The starting design was an 88-residue minibinder that laid two helices across the strands of its target, an HMA domain-containing protein from Neisseriaceae.

Target sequence: MPQMLIQVAGMANKTDADRLVAKGETVAGVKMVNANHEDGRVVITHGEGFDVEAFKAALNGEGFSA

Starting binder sequence: SLLKRLARRKELKAELEAAQYNLELFAQNLIDTPKEFKEKLKEIKKKGLSPSSAIKAFFDFIRRFNSYFFGFLYTKKRIKEVKAELAQ

Modelled complex:
């Protein structure tokens, strides 16, 4: 499964990072999400059916900026 | 074609960067998760919360730690695979 790194703004603390991960893992094709609130980096492990624009839209719906 | 090979190598290099960073994140998660669990138990005791709260915290800890451990191992394997393909 490929891993993709993206930049996301709006994580102020670990709680925000945990919320981002929980939402991201509901997106189709996502196997696992890791997020670092200190530098805004998010790594997505994904398989079939993954669409990065759908993932970003899900995060934007939570108030993050992806 | 040469263009397709160059495009594939670019994709592999981007994945390698992502995976190497993810390995660091998983390592930090494995260090932090037991500490977070200990702090949650202290909070439960301080607030006089029910035994079911402690049981839930323990199962959440086990689930998260196992997830990070397998993610760490998978990411190490993926790094080796990507490096091997780039060496060809």
């Amino acid at each position: 499964m490929p891993q993709m790194l993206i930049q996301v703004a709006g994580m102020a603390n670990k709680t925000d990072a945990d919320r981002l991960v929980a939402k991201g893992e509901t997106v189709a094709g996502v196997k696992m999400v890791n997020a670092n609130h200190e530098d805004g980096r998010v790594v997505i492990t994904h398989g079939e059916g993954f669409d990065v624009e759908a993932f970003k839209a899900a995060l934007n719906g939570e108030g993050f900026s992806a | 074609s040469l263009l397709k090979r160059l495009a594939r190598r670019k994709e592999l290099k981007a994945e390698l960067e992502a995976a190497q960073y993810n390995l660091e994140l998983f390592a930090q998660n494995l260090i932090d998760t037991p500490k977070e669990f200990k702090e949650k138990l202290k909070e439960i005791k301080k607030k006089g919360l029910s035994p079911s709260s402690a049981i839930k915290a323990f199962f959440d800890f086990i689930r998260r730690f196992n997830s990070y451990f397998f993610g760490f191992l998978y990411t190490k394997k993926r790094i080796k695979e990507v490096k091997a393909e780039l060496a060809q």

Structures and outcomes alike were computed rather than measured, each effect coming from a comparison of predicted interfaces.

On the binder's first helix, E15 and A18 lay against target residues P2 to L5. Binder Y21 hydrogen-bonded to target N36 and D39, and binder N22 to target Q3 and N34, while binder L25, F26 and N29 gathered around that same N34. On the second helix, Y74 and T75 hydrogen-bonded to the target's M1 backbone and Q3, respectively. Each trial began from the best design so far, termed the parent sequence, and all replacements were in the binder.

For trial 1, S to R at position 67, the model expected binding to rise. On the second helix, serine had only grazed target M32, whereas arginine formed a salt bridge with target E25 and a hydrogen bond to the target's V33 backbone. Its length and positive charge probably let it engage groups beyond the reach of serine. Binder L25 and Y74 also gained contacts with target A35 and T45, respectively. The replacement was carried forward.

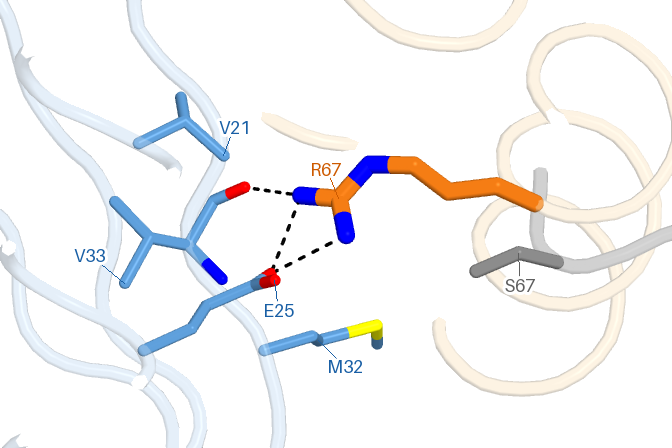
S (gray) to R (orange) at position 67, with target V21, E25, M32 and V33 in blue. Dashes in these pictures mark polar contacts in a single prediction; the text follows the consensus of the predictions, so the two can differ.

Once F to A at position 69 was made in trial 2, the predicted interaction remained about that of the parent sequence. Neither residue at this second-helix site made lasting contact with the target, suggesting that the ring added little to the interface. The replacement was not kept.

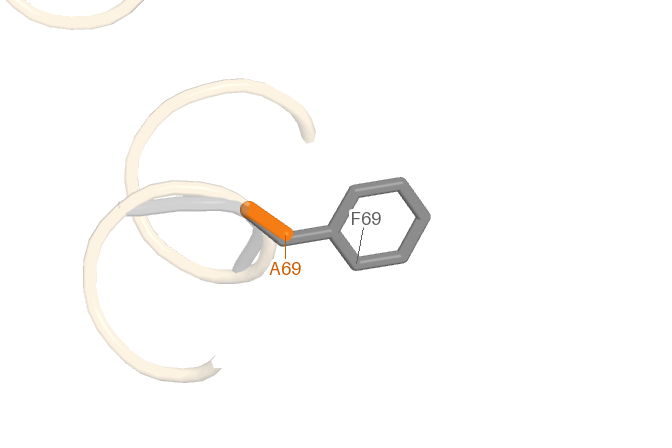
F to A at position 69, with no target residue near enough to draw.

For the trial 3 binder, carrying A to Q at position 18, predicted association was strongly disfavored relative to the parent sequence. Alanine had nestled against target strand residues M4 and L5. Glutamine added a hydrogen bond to the L5 backbone but lost M4, and binder E15 ceased to pack against target Q3. The larger side chain probably fitted poorly where helix and strand came close, and alanine was retained.

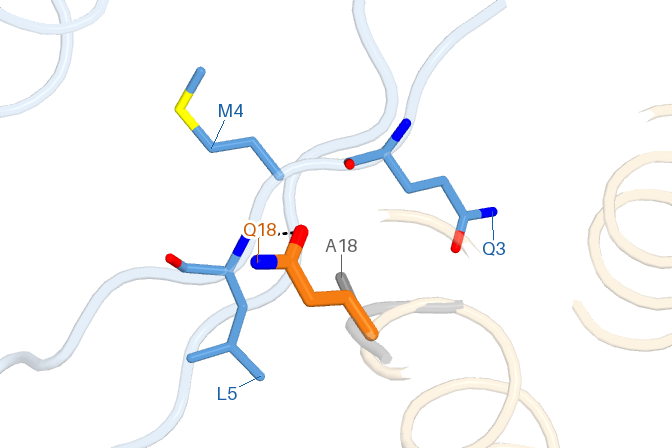
A to Q at position 18, with target Q3, M4 and L5.

For trial 4, A to L at position 19, the model expected binding to hold. Leucine rested against target Q3, which alanine had scarcely reached, while binder L25 lost contact with target A35. The added bulk apparently found room but brought no net benefit, and it was not adopted.

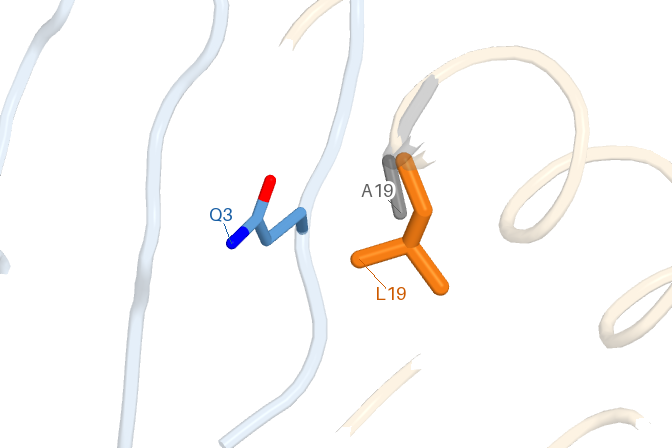
A to L at position 19, beside target Q3.

With F to Y at position 72 in trial 5, the modelled interaction was essentially preserved. Neither ring engaged the target steadily from this second-helix position, so the added hydroxyl presumably had no partner there. The parent sequence stood.

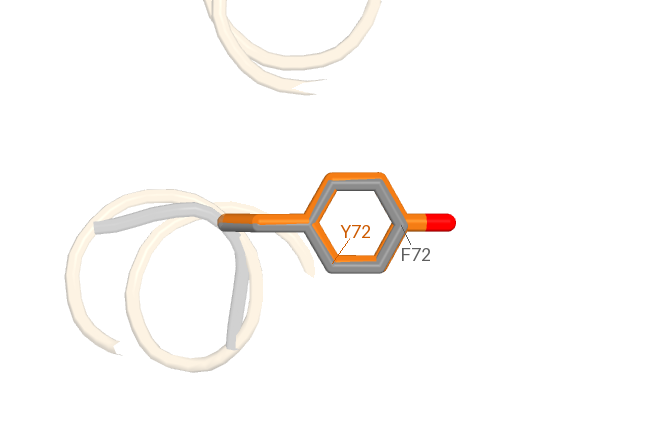
F to Y at position 72, with no target residue within drawing range.

Trial 6 combined E to R at position 15, F to Y at position 26, R to Q at position 67 and R to D at position 78, and predicted association was disfavored relative to the parent sequence. Binder R15 kept contact with target P2 but lost Q3, and binder Y26 kept target N34 but lost M32. Neutral glutamine at position 67 gave up both the salt bridge and the backbone hydrogen bond, while position 78 remained marginal. Any of these losses could have contributed, and the set was discarded.

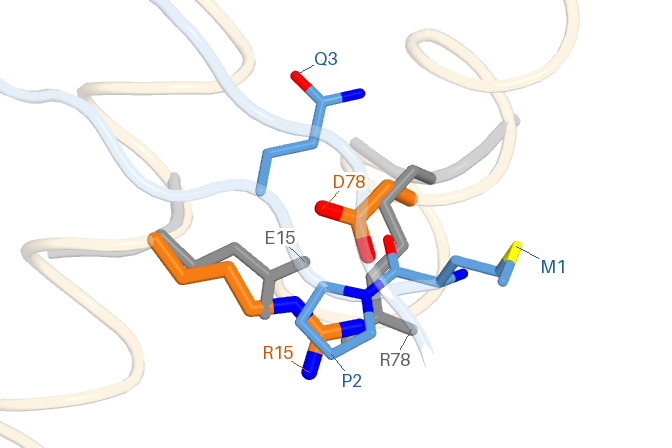
E to R at position 15 and R to D at position 78, with target M1, P2 and Q3.

For trial 7, comprising L to F at position 25, E to L at position 36, R to M at position 67 and Y to R at position 68, the model expected binding to fall sharply. Binder F25 covered target N34 to N36 as leucine had, but position 36 lost target K14, and position 67 lost target E25 and V33. At position 68, a hydrogen bond to target K14 gave way to a potentially repulsive positive charge. Hydrogen bonds from binder N22 to target Q3 and binder N29 to target N34 also disappeared. Disrupted polar pairing was a plausible cause, although no replacement was isolated. None was kept.

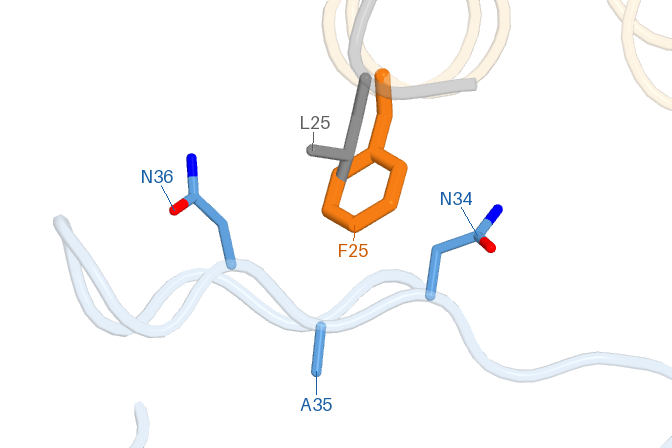
L to F at position 25, with target N34, A35 and N36.

Once trial 8 introduced E to D at position 15, N to Q at position 29, P to G at position 51 and Y to V at position 74, the predicted interaction was strengthened. Binder D15 and Q29 preserved the hydrogen bonds to the target's Q3 backbone and N34, and position 51 stayed off the interface. The smaller binder V74 retained target M32 while releasing M1, K31 and T45. Elsewhere, binder E36 gained a salt bridge with target K14, binder R78 bonded to the target's M1 backbone and binder A18 reached target Q3, although binder L25 left target A35. Removing the bulky ring may have let the helices settle differently, but credit could not be assigned to one replacement. All four entered the parent sequence.

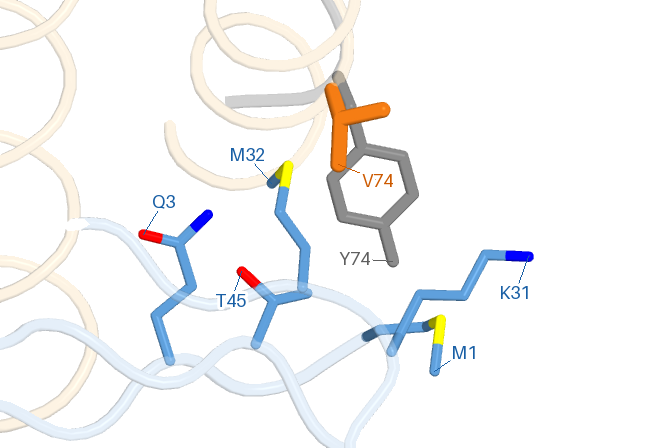
Y to V at position 74, with target M1, Q3, K31, M32 and T45.

For the trial 9 binder, carrying Y to F at position 21, F to I at position 26, E to Q at position 36 and R to M at position 67, modelled association was heavily disfavored. Lacking a hydroxyl, binder F21 still packed but could not hydrogen-bond to target N36 and D39. Binder I26 lost contact with target N34, and binder Q29 lost its hydrogen bond there. The salt bridges from positions 36 and 67 vanished, and a new one between binder R64 and target E25 apparently did not compensate. The parent sequence was retained.

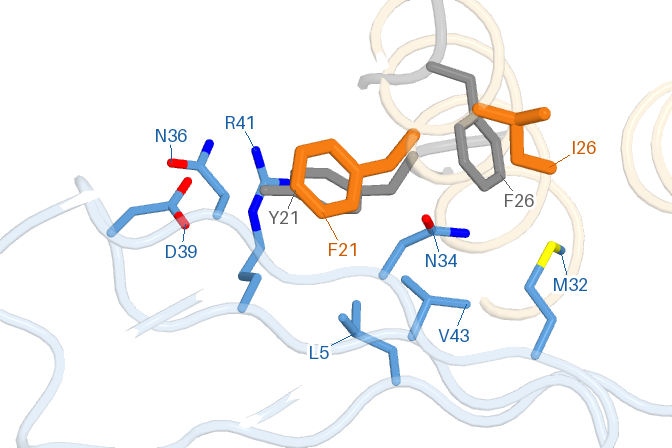
Y to F at position 21 and F to I at position 26, with target residues including M32, N34, N36 and D39.

For trial 10, R to Q at position 78, the model expected binding to stay level. Glutamine lost contact with target P2 but preserved the packing and backbone hydrogen bond at target M1, suggesting that a neutral polar group sufficed here. Arginine nevertheless remained in the parent sequence.

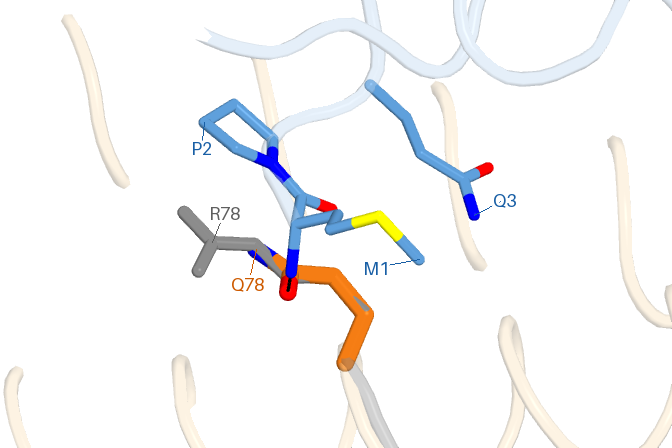
R to Q at position 78, with target M1, P2 and Q3.

After A to I at position 19, Y to F at position 21, R to W at position 67 and E to S at position 81 in trial 11, the predicted interaction was severely undermined. The binder could not be placed reliably, so its new contacts were unknown. Positions 19 and 81 had been peripheral, making removal of the binder's Y21 hydroxyl and R67 charge the likelier explanation. The set was dropped.

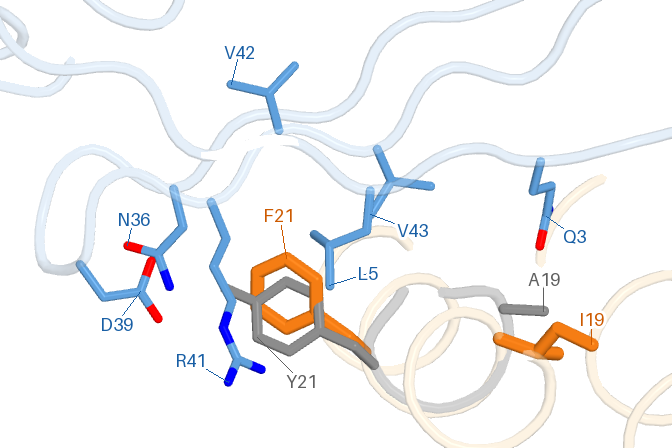
Y to F at position 21 and A to I at position 19, with target residues including Q3, N36, D39 and R41.

For the trial 12 binder, carrying D to V at position 15, N to D at position 22, Q to E at position 29 and R to I at position 78, predicted association was far less favorable than for the parent sequence. No dependable binding geometry emerged. All four original residues had hydrogen-bonded to target M1, Q3 or N34. Hydrocarbon side chains cannot make such bonds, and carboxylates cannot donate them as amides do, which may explain the result. None was carried forward.

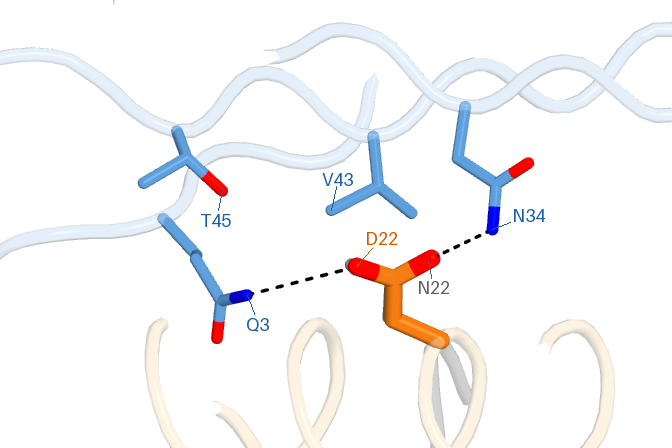
N to D at position 22, with target Q3, N34, V43 and T45.

For trial 13, A to V at position 19, the model expected little change in binding. Like leucine earlier, valine leaned on target Q3, and binder Y21 additionally reached target L5. This site seemed to tolerate larger hydrophobic residues without rewarding them, and alanine stayed.

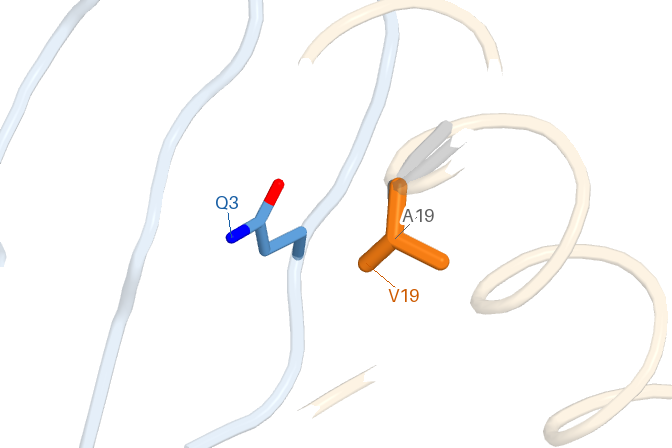
A to V at position 19, beside target Q3.

Once D to E at position 15 restored the starting residue in trial 14, the computed interaction was about that of the parent sequence. Glutamate kept the bond to the target's Q3 backbone and added packing there, while binder A18 lost target Q3 and binder R78 lost its bond to target M1. Either acid appeared to serve, suggesting that this position alone did not explain trial 8. Aspartate was retained.

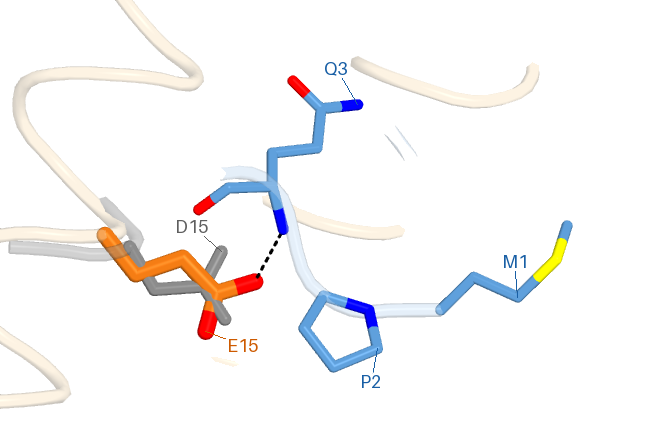
D to E at position 15, with target M1, P2 and Q3.

For the trial 15 binder, carrying N to Q at position 22, predicted association was disfavored. Asparagine had bridged target strand residues Q3 and N34 through hydrogen bonds, whereas glutamine bonded only to N34. Binder T75 also lost its bond to target Q3, and binder V74 lost target M32. The extra methylene probably pushed the amide out of register, and the replacement was rejected.

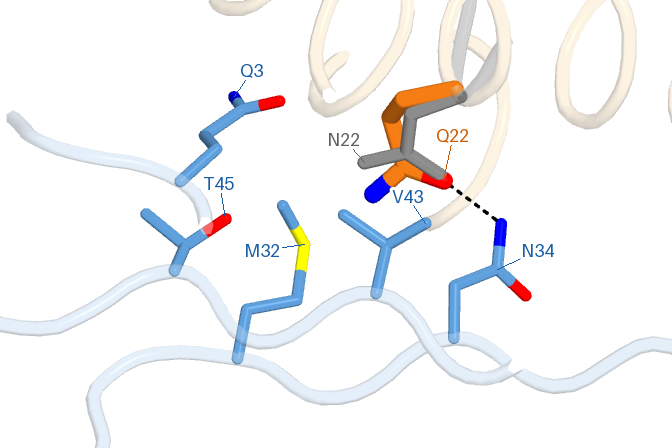
N to Q at position 22, with target Q3, M32, N34, V43 and T45.

For trial 16, comprising D to F at position 15, N to E at position 22, L to V at position 25 and R to Y at position 67, the model expected binding to fall steeply. The placement was too uncertain for contacts to be read. The original residues had engaged target P2, Q3, E25, V33, N34 and N36, so several anchors were plausibly disturbed together. The parent sequence stood.

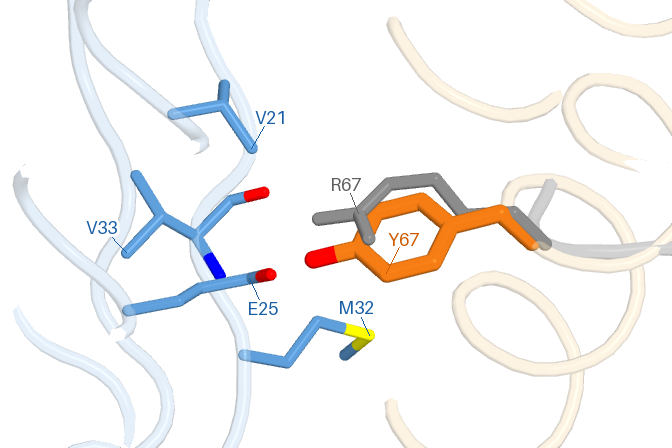
R to Y at position 67, overlaid on the parent sequence's pose, with target V21, E25, M32 and V33.

With R to G at position 64 in trial 17, the predicted interaction was largely preserved. Arginine had formed a salt bridge with D18 on a target helix while lying near the like-charged target K14. Glycine removed both the attraction and the repulsion, which may have cancelled. The bridge from binder E36 to target K14 was also lost. The replacement was not adopted.

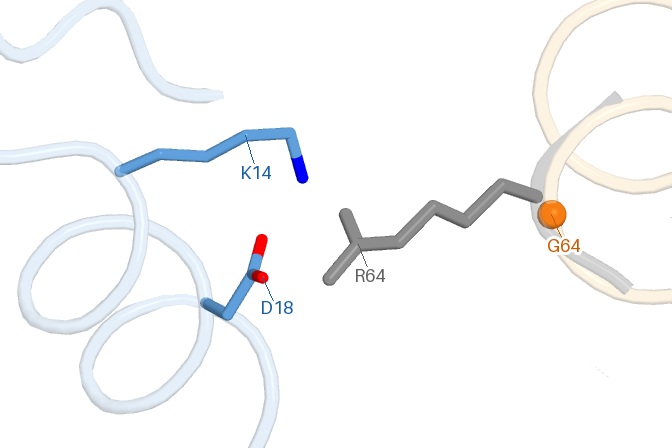
R to G at position 64, with target K14 and D18.

The best design overall was that of trial 8, which differed from the start by D15, Q29, G51, R67 and V74. Its interface was modelled with confidence, and its predicted binding was far better than that of the starting design.

Final binder sequence: SLLKRLARRKELKADLEAAQYNLELFAQQLIDTPKEFKEKLKEIKKKGLSGSSAIKAFFDFIRRFNRYFFGFLVTKKRIKEVKAELAQ

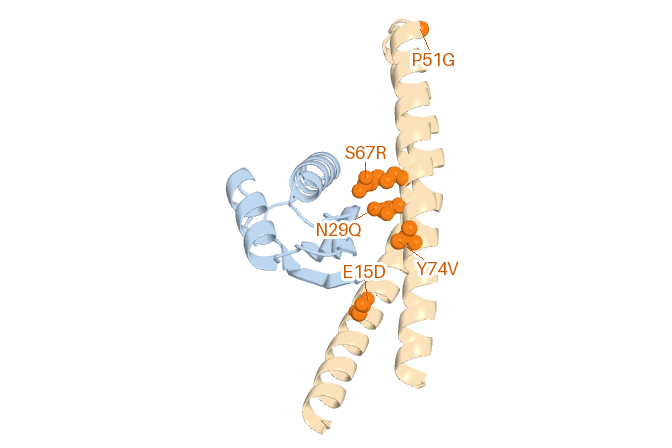
The final complex, with the target pale blue, the binder pale orange and side chains differing from the start as orange spheres.

Taken together, the predictions favored a binder that matched the polar residues on the target's strands and reached its E25 with a long, positive side chain. Single replacements supported arginine at position 67, a small residue at position 18 and the short amide of asparagine at position 22. Contacts and combined replacements pointed, less certainly, to tyrosine at position 21 for target N36 and D39, hydrophobic packing at positions 25, 26 and 74, and hydrogen-bonding side chains at positions 29, 75 and 78. Position 15 accepted either acid, and positions 19, 64, 69 and 72 tolerated the replacements tried singly. The predictions argued against lengthening the side chains at positions 18 and 22, and against combinations that removed binder R67 or several hydrogen-bonding groups at once.